# Fitting a nanobody to a DUF86 domain-containing protein

This site mixes arginine and lysine side chains with nonpolar helical surface and a loop bearing tyrosine and aspartates. The chemical problem is to cover the greasy parts without burying charges that have no partner. The target is a DUF86 domain-containing protein from Micrococcales, and the binder is a nanobody. Every structure here, like every gain, loss or tie, is computed rather than measured.

Target sequence: MRLESAKLLWDASEAAKAVRTFTEDVTRDQFFADLLLRSAVERQLEVLGEALVRLRRDDLETAGRIPDLRKIIGMRNVIAHEYGDIDYETVWVVVTKYIGPLIADLDRLLAEADSPTDPIKLGSP

Starting nanobody: QVQLVESGGGSVQPGGSLRLSCVVSGYIDIVDAAGWFRQVPGKGLEWVSGIVLVFDITYYADSVKGRFTISQDNAKNTVYLQMNSLKPEDTAMYYCAAGPSLSGSEEEENYWGKGTQVTVSS

Computed backbone of the complex, before any changes:
């Protein structure tokens, strides 16, 4: 795995973990009522989506090993545009359904990048 | 490379309808969003409508809401713009755009068709 790809995976993992932390024990009603929380989640989903778009552009093989890649990248377009209101129902689905499995996928890929035969040094996830 | 081919333009009277098609081919794995833009000669591009393909979520400029509908046929790799209740001010060259970004971010390269002319006049 290339150093640049491992860095992008790490950036994606940190952003996804932040989303999980921000939404831990948060109900749907609390999420929809809390502008500060939604703003924080949106920012991390943008960071996450940007990292994964760059990974797909620069390392298609590694990106292809992320099962729900297109949904996460698609979420970036839901929140990072200027053409109307954000669809917070879709944001909530991504947060509750796709973030957890994504973190597991990213952690597995990062663990492989830290192997002795491919000595890319990353911070612990 | 991603290639986009628009079709379905033409001349119509006010109140009429047209359906534009945009066929997307090539390396479609990087196409997460698509949209329609229009340009009147001597003016800048105006965003008309966009779609986030994986979620089938659609967006419209205020000037076309309720009159235009963007849609997709995933089996044909085609994006459509159904234009109803057409007005003279809808006269423009219509361009399909597709790529990683709905807005055509400077950090990412979206692809563009050559355009199809829509003319609304009596």
């Amino acid at each position: 795995m290339r150093l640049e790809s491992a860095k992008l995976l790490w950036d994606a993992s940190e952003a996804a973990k932040a989303v999980r932390t921000f939404t831990e024990d948060v109900t749907r009603d609390q999420f929809f009522a809390d502008l500060l929380l939604r703003s924080a989640v949106e920012r991390q989903l943008e960071v996450l989506g940007e990292a994964l778009v760059r990974l797909r552009r620069d390392d298609l093989e590694t990106a292809g090993r992320i099962p729900d890649l297109r949904k996460i990248i698609g979420m970036r377009n839901v929140i990072a545009h200027e053409y109307g209101d954000i669809d917070y129902e879709t944001v909530w689905v991504v947060v509750t359904k796709y973030i957890g499995p994504l973190i597991a996928d990213l952690d597995r890929l990062l663990a492989e990048a830290d192997s002795p035969t491919d000595p890319i040094k990353l911070g612990s996830p | 490379q991603v290639q986009l081919v628009e079709s379905g333009g033409g001349s119509v009277q006010p109140g009429g309808s047209l359906r534009l098609s945009c066929v997307v081919s090539g390396y479609i794995d990087i196409v997460d969003a698509a949209g329609w833009f229009r340009q009147v000669p001597g003016k800048g591009l105006e965003w008309v409508s966009g779609i986030v393909l994986v979620f089938d979520i659609t967006y419209y400029a205020d000037s076309v809401k309720g009159r235009f509908t963007i849609s997709q046929d995933n089996a044909k790799n085609t994006v459509y713009l159904q234009m109803n209740s057409l007005k003279p001010e809808d006269t423009a060259m219509y361009y399909c755009a597709a790529g990683p970004s709905l807005s055509g971010s400077e950090e990412e390269e979206n692809y563009w068709g050559k355009g199809t002319q829509v003319t609304v006049s009596s």

Numbering runs sequentially along each chain, without an antibody scheme. Replacements are always in the binder, and each mutant is compared with its parent, the best design so far.

## CDR3 and CDR2 against the helices

With E108->D, predicted affinity is about the same, and the starting design remains the parent. In CDR3, E108 forms a salt bridge with target R76, rests against target V53 and lies near the like charge of target E50. The shorter aspartate keeps only the salt bridge, so lost packing and relieved repulsion may cancel.

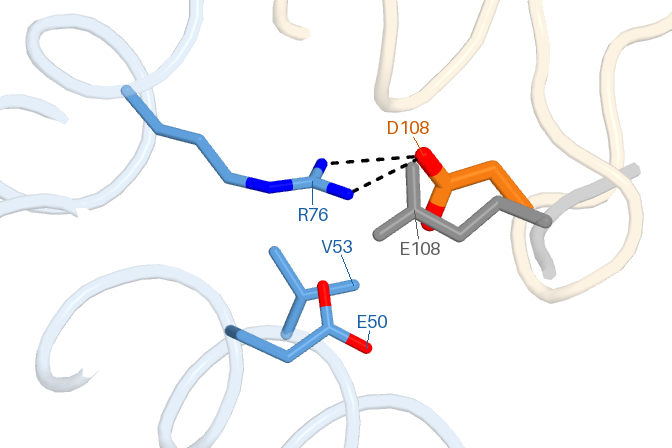
E108->D beside target E50, V53 and R76, with the old side chain gray, the new one orange and target residues blue. Each close-up shows one of several predicted models, with close polar atoms joined by dashes; the text counts only contacts that most of the models share.

F55->D is predicted to weaken binding greatly and is dropped. This CDR2 phenylalanine nestles among target K71, G74, M75, V78, T90 and V94. The mutant has no reliable placement, so its contacts are unknown, but a small charged group probably suits this largely nonpolar pocket poorly.

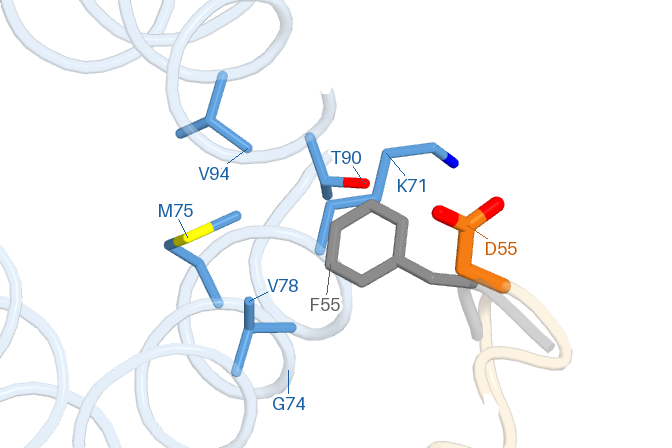
F55->D laid onto the parent's pose, with target K71, G74, M75, V78, T90 and V94.

## The end of CDR3 and the CDR1 loop

The N110->S mutant scores level with the parent and is not kept. Neither side chain makes a lasting target contact from this CDR3 position, which fits the indifference.

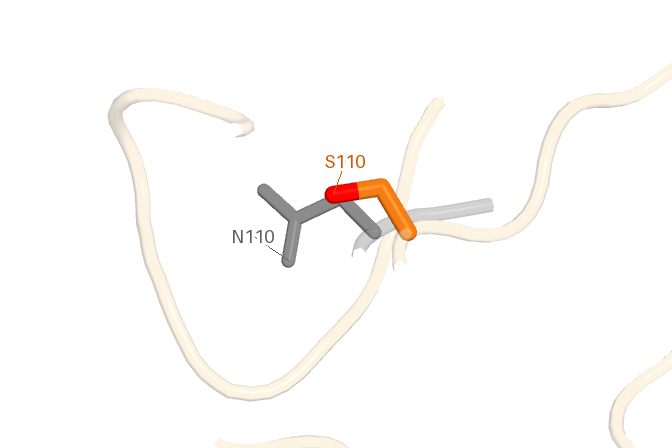
N110->S, with no target residue near enough to draw.

D29->S in CDR1 leaves predicted affinity essentially unchanged, so D29 stays. Both residues hydrogen-bond to target R56 through the backbone, an interaction that should not need an acidic side chain.

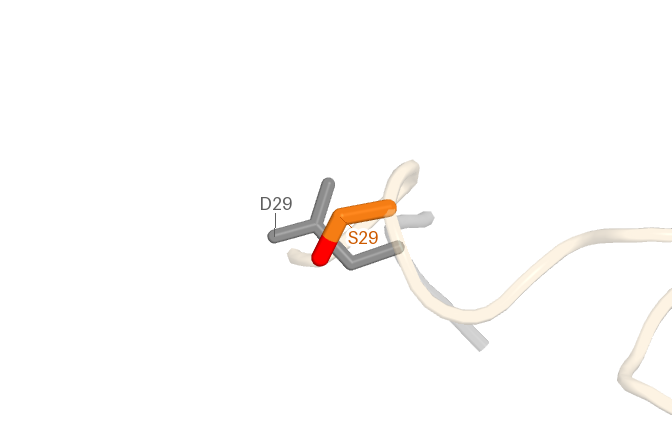
D29->S, with no target residue within drawing range.

## CDR3 around target N77

Predicted affinity falls with L102->D, and the parent stands. Leucine makes a backbone hydrogen bond to target N77 and lies against N77, H81 and Y83. Aspartate touches only H81, with which it forms a hydrogen bond. Meanwhile, binder Y59 trades packing on target Y83 for G84, and binder P100 loses its backbone bond to target R76. The new polar contact apparently cannot repay the loss of leucine's broader fit.

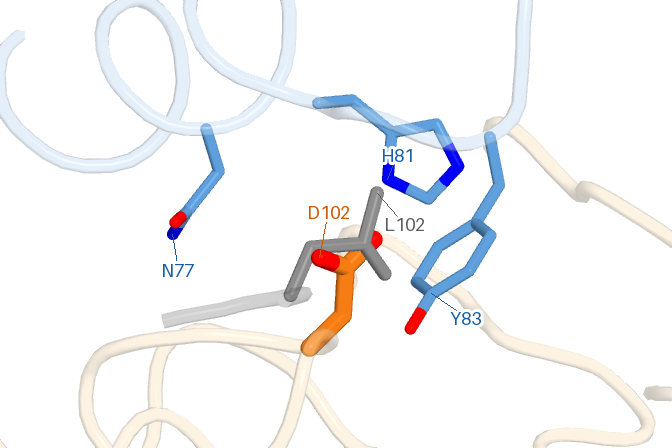
L102->D with target N77, H81 and Y83.

P100->Y scores below the parent and is set aside. Proline makes backbone hydrogen bonds to target R76 and N77. Tyrosine retains the N77 bond, hydrogen-bonds to target E50 and R76, and presses against V53, I73 and R76. Binder E107 and E108 no longer sit close to E50, but binder L102 loses its packing on N77. The added contacts look attractive, yet the large ring may disturb how the loop settles.

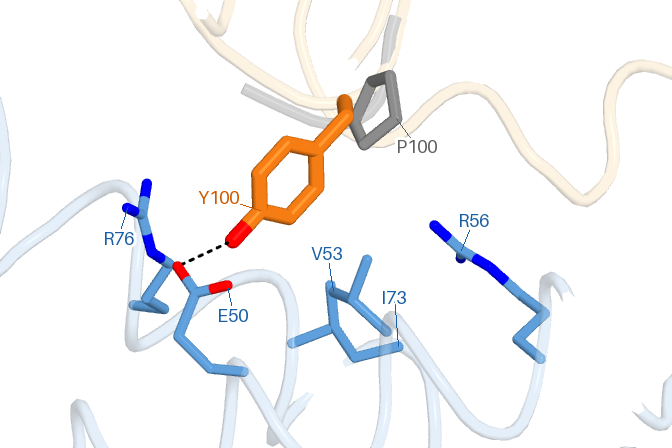
P100->Y with target E50, V53, R56, I73 and R76.

P100->V is expected to enhance affinity, and this mutant becomes the parent. Valine gives up proline's backbone bond to target R76, keeps the one to N77 and adds packing on target V53. The close approach of binder E107 and E108 to target E50 also disappears. Tyrosine reaches V53 and relieves that repulsion too, so the likely distinction is size: valine does both without costing L102 its packing.

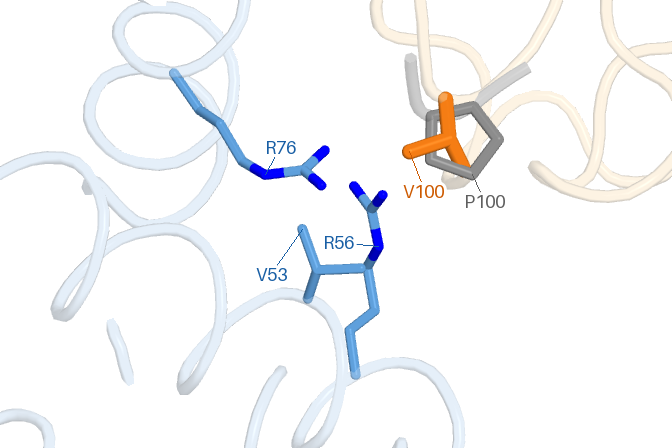
P100->V with target V53, R56 and R76.

## CDR1, the CDR2 pocket and the CDR3 flank

Together, I28->T, I30->L and F55->Y are predicted to strengthen binding, and all three join V100 in the parent. In CDR1, I28 only grazes target R70 and threonine has no persistent contact, while L30 leans on target R56 as isoleucine does. Y55 preserves phenylalanine's pocket contacts and adds a hydrogen bond to the backbone of target K71. That bond is a plausible contributor, though this mutant alone cannot assign credit.

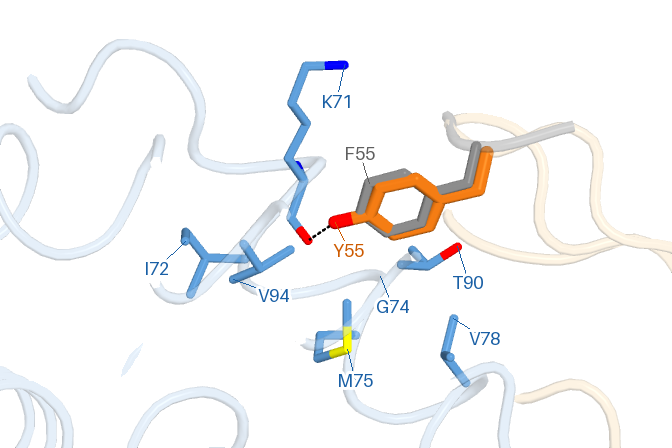
F55->Y with target K71, I72, G74, M75, V78, T90 and V94.

With E106->I in CDR3, predicted affinity rises, and the replacement is carried forward. Neither glutamate nor isoleucine holds a stable contact with the target, so the contacts do not explain the gain.

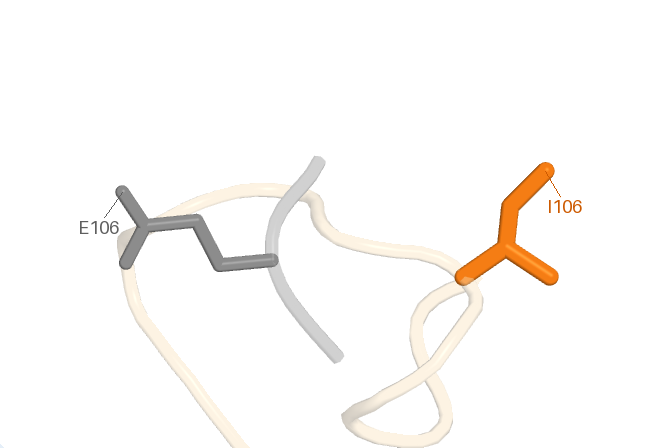
E106->I with the old binder laid onto the new pose and no target residue close enough to show.

Y55->D scores far below the parent and is discarded. It removes the ring that fills the pocket and the hydroxyl available to target K71, and no trustworthy pose emerges. As with F55->D, stripping water from a carboxylate in nonpolar surroundings is probably too costly.

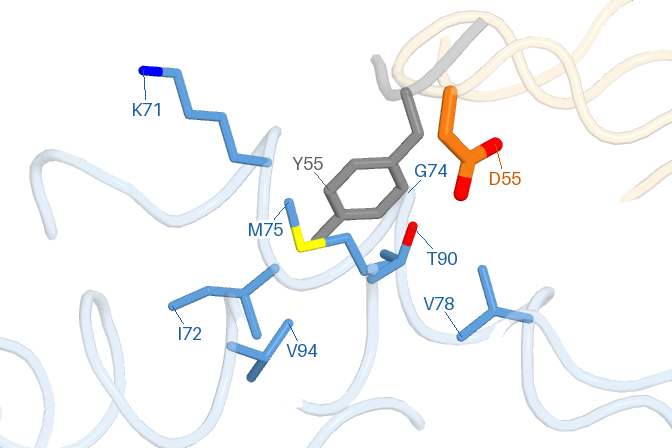
Y55->D with target K71, I72, G74, M75, V78, T90 and V94.

E109->W is expected to reduce affinity, so glutamate stays. In the current parent, this CDR3 residue lies along target R57 and forms a salt bridge with it, whereas tryptophan finds no steady partner. Binder S101 gains a hydrogen bond to target R76 and binder G104 a backbone bond to target Y83, while binder D32 loses its packing on target I73. The new bonds seem insufficient to replace the charge pair and lost packing.

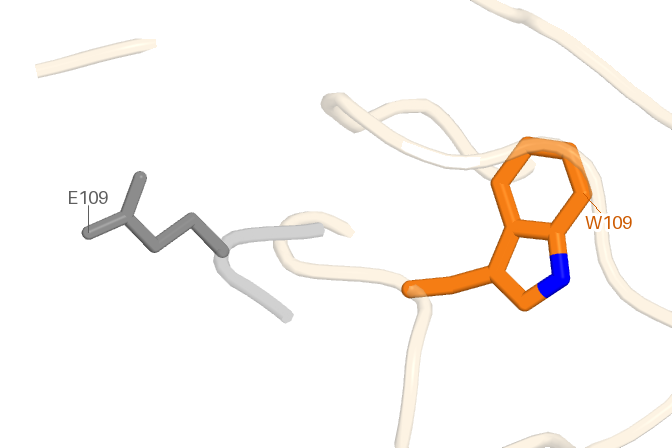
E109->W with the old binder overlaid on the new pose and no target residue near enough to draw.

## The CDR2 pocket and the neighboring loops

For the combination Y55->I, V100->Y and S101->Y, predicted affinity is much lower, and none is kept. In the parent, Y55 fills the pocket, V100 meets target V53 and N77, and S101 just brushes N77. The mutant cannot be placed with confidence. Losing the pocket ring while crowding CDR3 could explain this, but the effects cannot be separated.

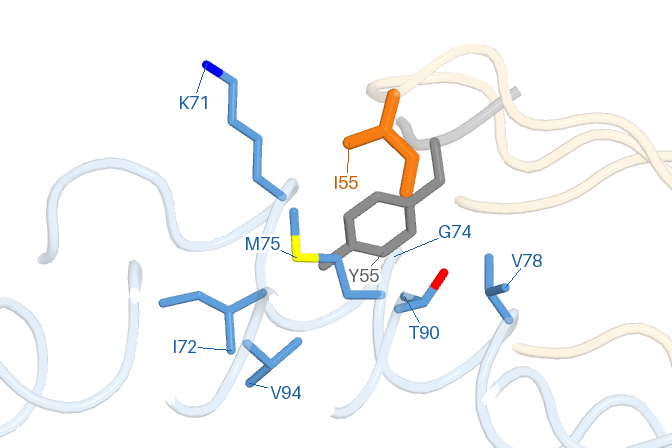
Y55->I with target K71, I72, G74, M75, V78, T90 and V94.

The reversion Y55->F is predicted to weaken binding, leaving tyrosine in place. Phenylalanine still touches target K71, M75, V78, T90 and V94, but lacks the bond to the K71 backbone and, here, the G74 contact. This mutant isolates the hydroxyl and supports a role for F55->Y in the earlier triple gain.

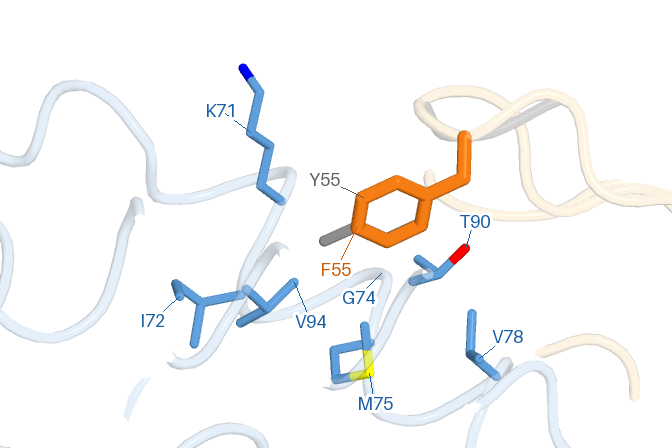
Y55->F with target K71, I72, G74, M75, V78, T90 and V94.

When Y55->H, Y59->V and E108->D come together, predicted affinity falls sharply, and the parent is retained. Before the change, Y55 occupies the pocket, Y59 in CDR2 rests on target Y83, and E108 only skims target R76. There is no dependable pose afterward. E108->D was neutral in the starting design, so suspicion falls on shrinking the two tyrosines, although neither of those replacements is tested alone.

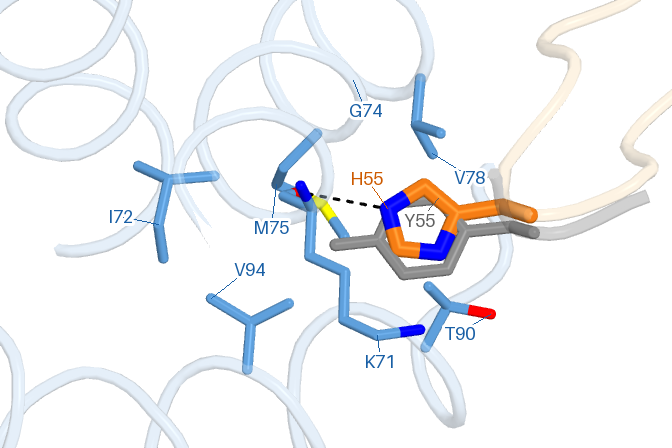
Y55->H with target K71, I72, G74, M75, V78, T90 and V94.

L30->I scores about even with the parent, so leucine remains. Both isomers lie against target R56. Isoleucine adds a backbone hydrogen bond to it, while binder D32 loses contact with target I73. The tie suggests that I30->L contributes little to the earlier triple gain.

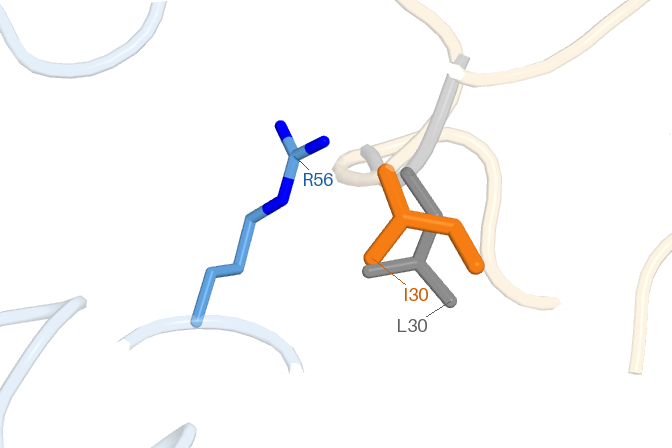
L30->I beside target R56.

## What the interface asks of a binder

The best design carries I28->T, I30->L, F55->Y, P100->V and E106->I. Its predicted affinity is far higher than that of the start, and its interface is modelled with confidence.

Final nanobody: QVQLVESGGGSVQPGGSLRLSCVVSGYTDLVDAAGWFRQVPGKGLEWVSGIVLVYDITYYADSVKGRFTISQDNAKNTVYLQMNSLKPEDTAMYYCAAGVSLSGSIEEENYWGKGTQVTVSS

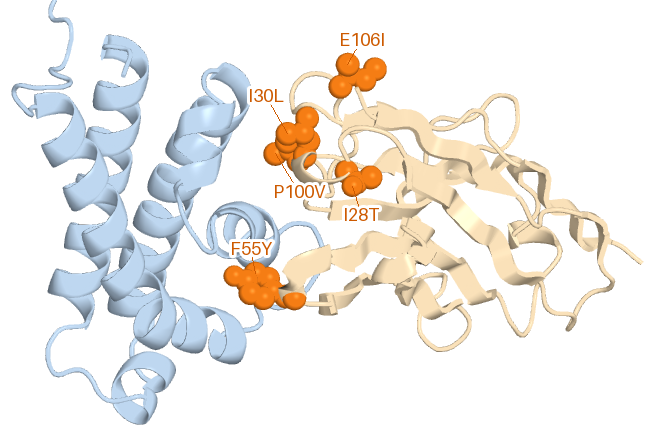
The whole final complex, with the target pale blue, the binder pale orange and side chains that differ from the start as orange spheres.

The predictions favor an aromatic ring at binder position 55, preferably tyrosine, which fills the pocket around target M75, V78 and V94 and bonds to the K71 backbone. In CDR3 they favor compact, nonpolar valine at 100 against target V53, leucine at 102 against target N77 and Y83, and glutamate at 109 paired with target R57. Isoleucine at 106 is also preferred, for reasons the contacts leave open.

Binder D32 pairs with target R56, and binder W47, V52, V54, I57 and Y59 supply further packing, though none is probed individually. Binder positions 29, 30, 108 and 110 tolerate the modest replacements tried, and T28 is never assessed alone.

The predictions argue against aspartate at binder positions 55 or 102, a bulky tyrosine at 100, and trading the salt bridge at 109 for tryptophan. They favor side chains that match the local space and chemistry, which need not be those making the most contacts.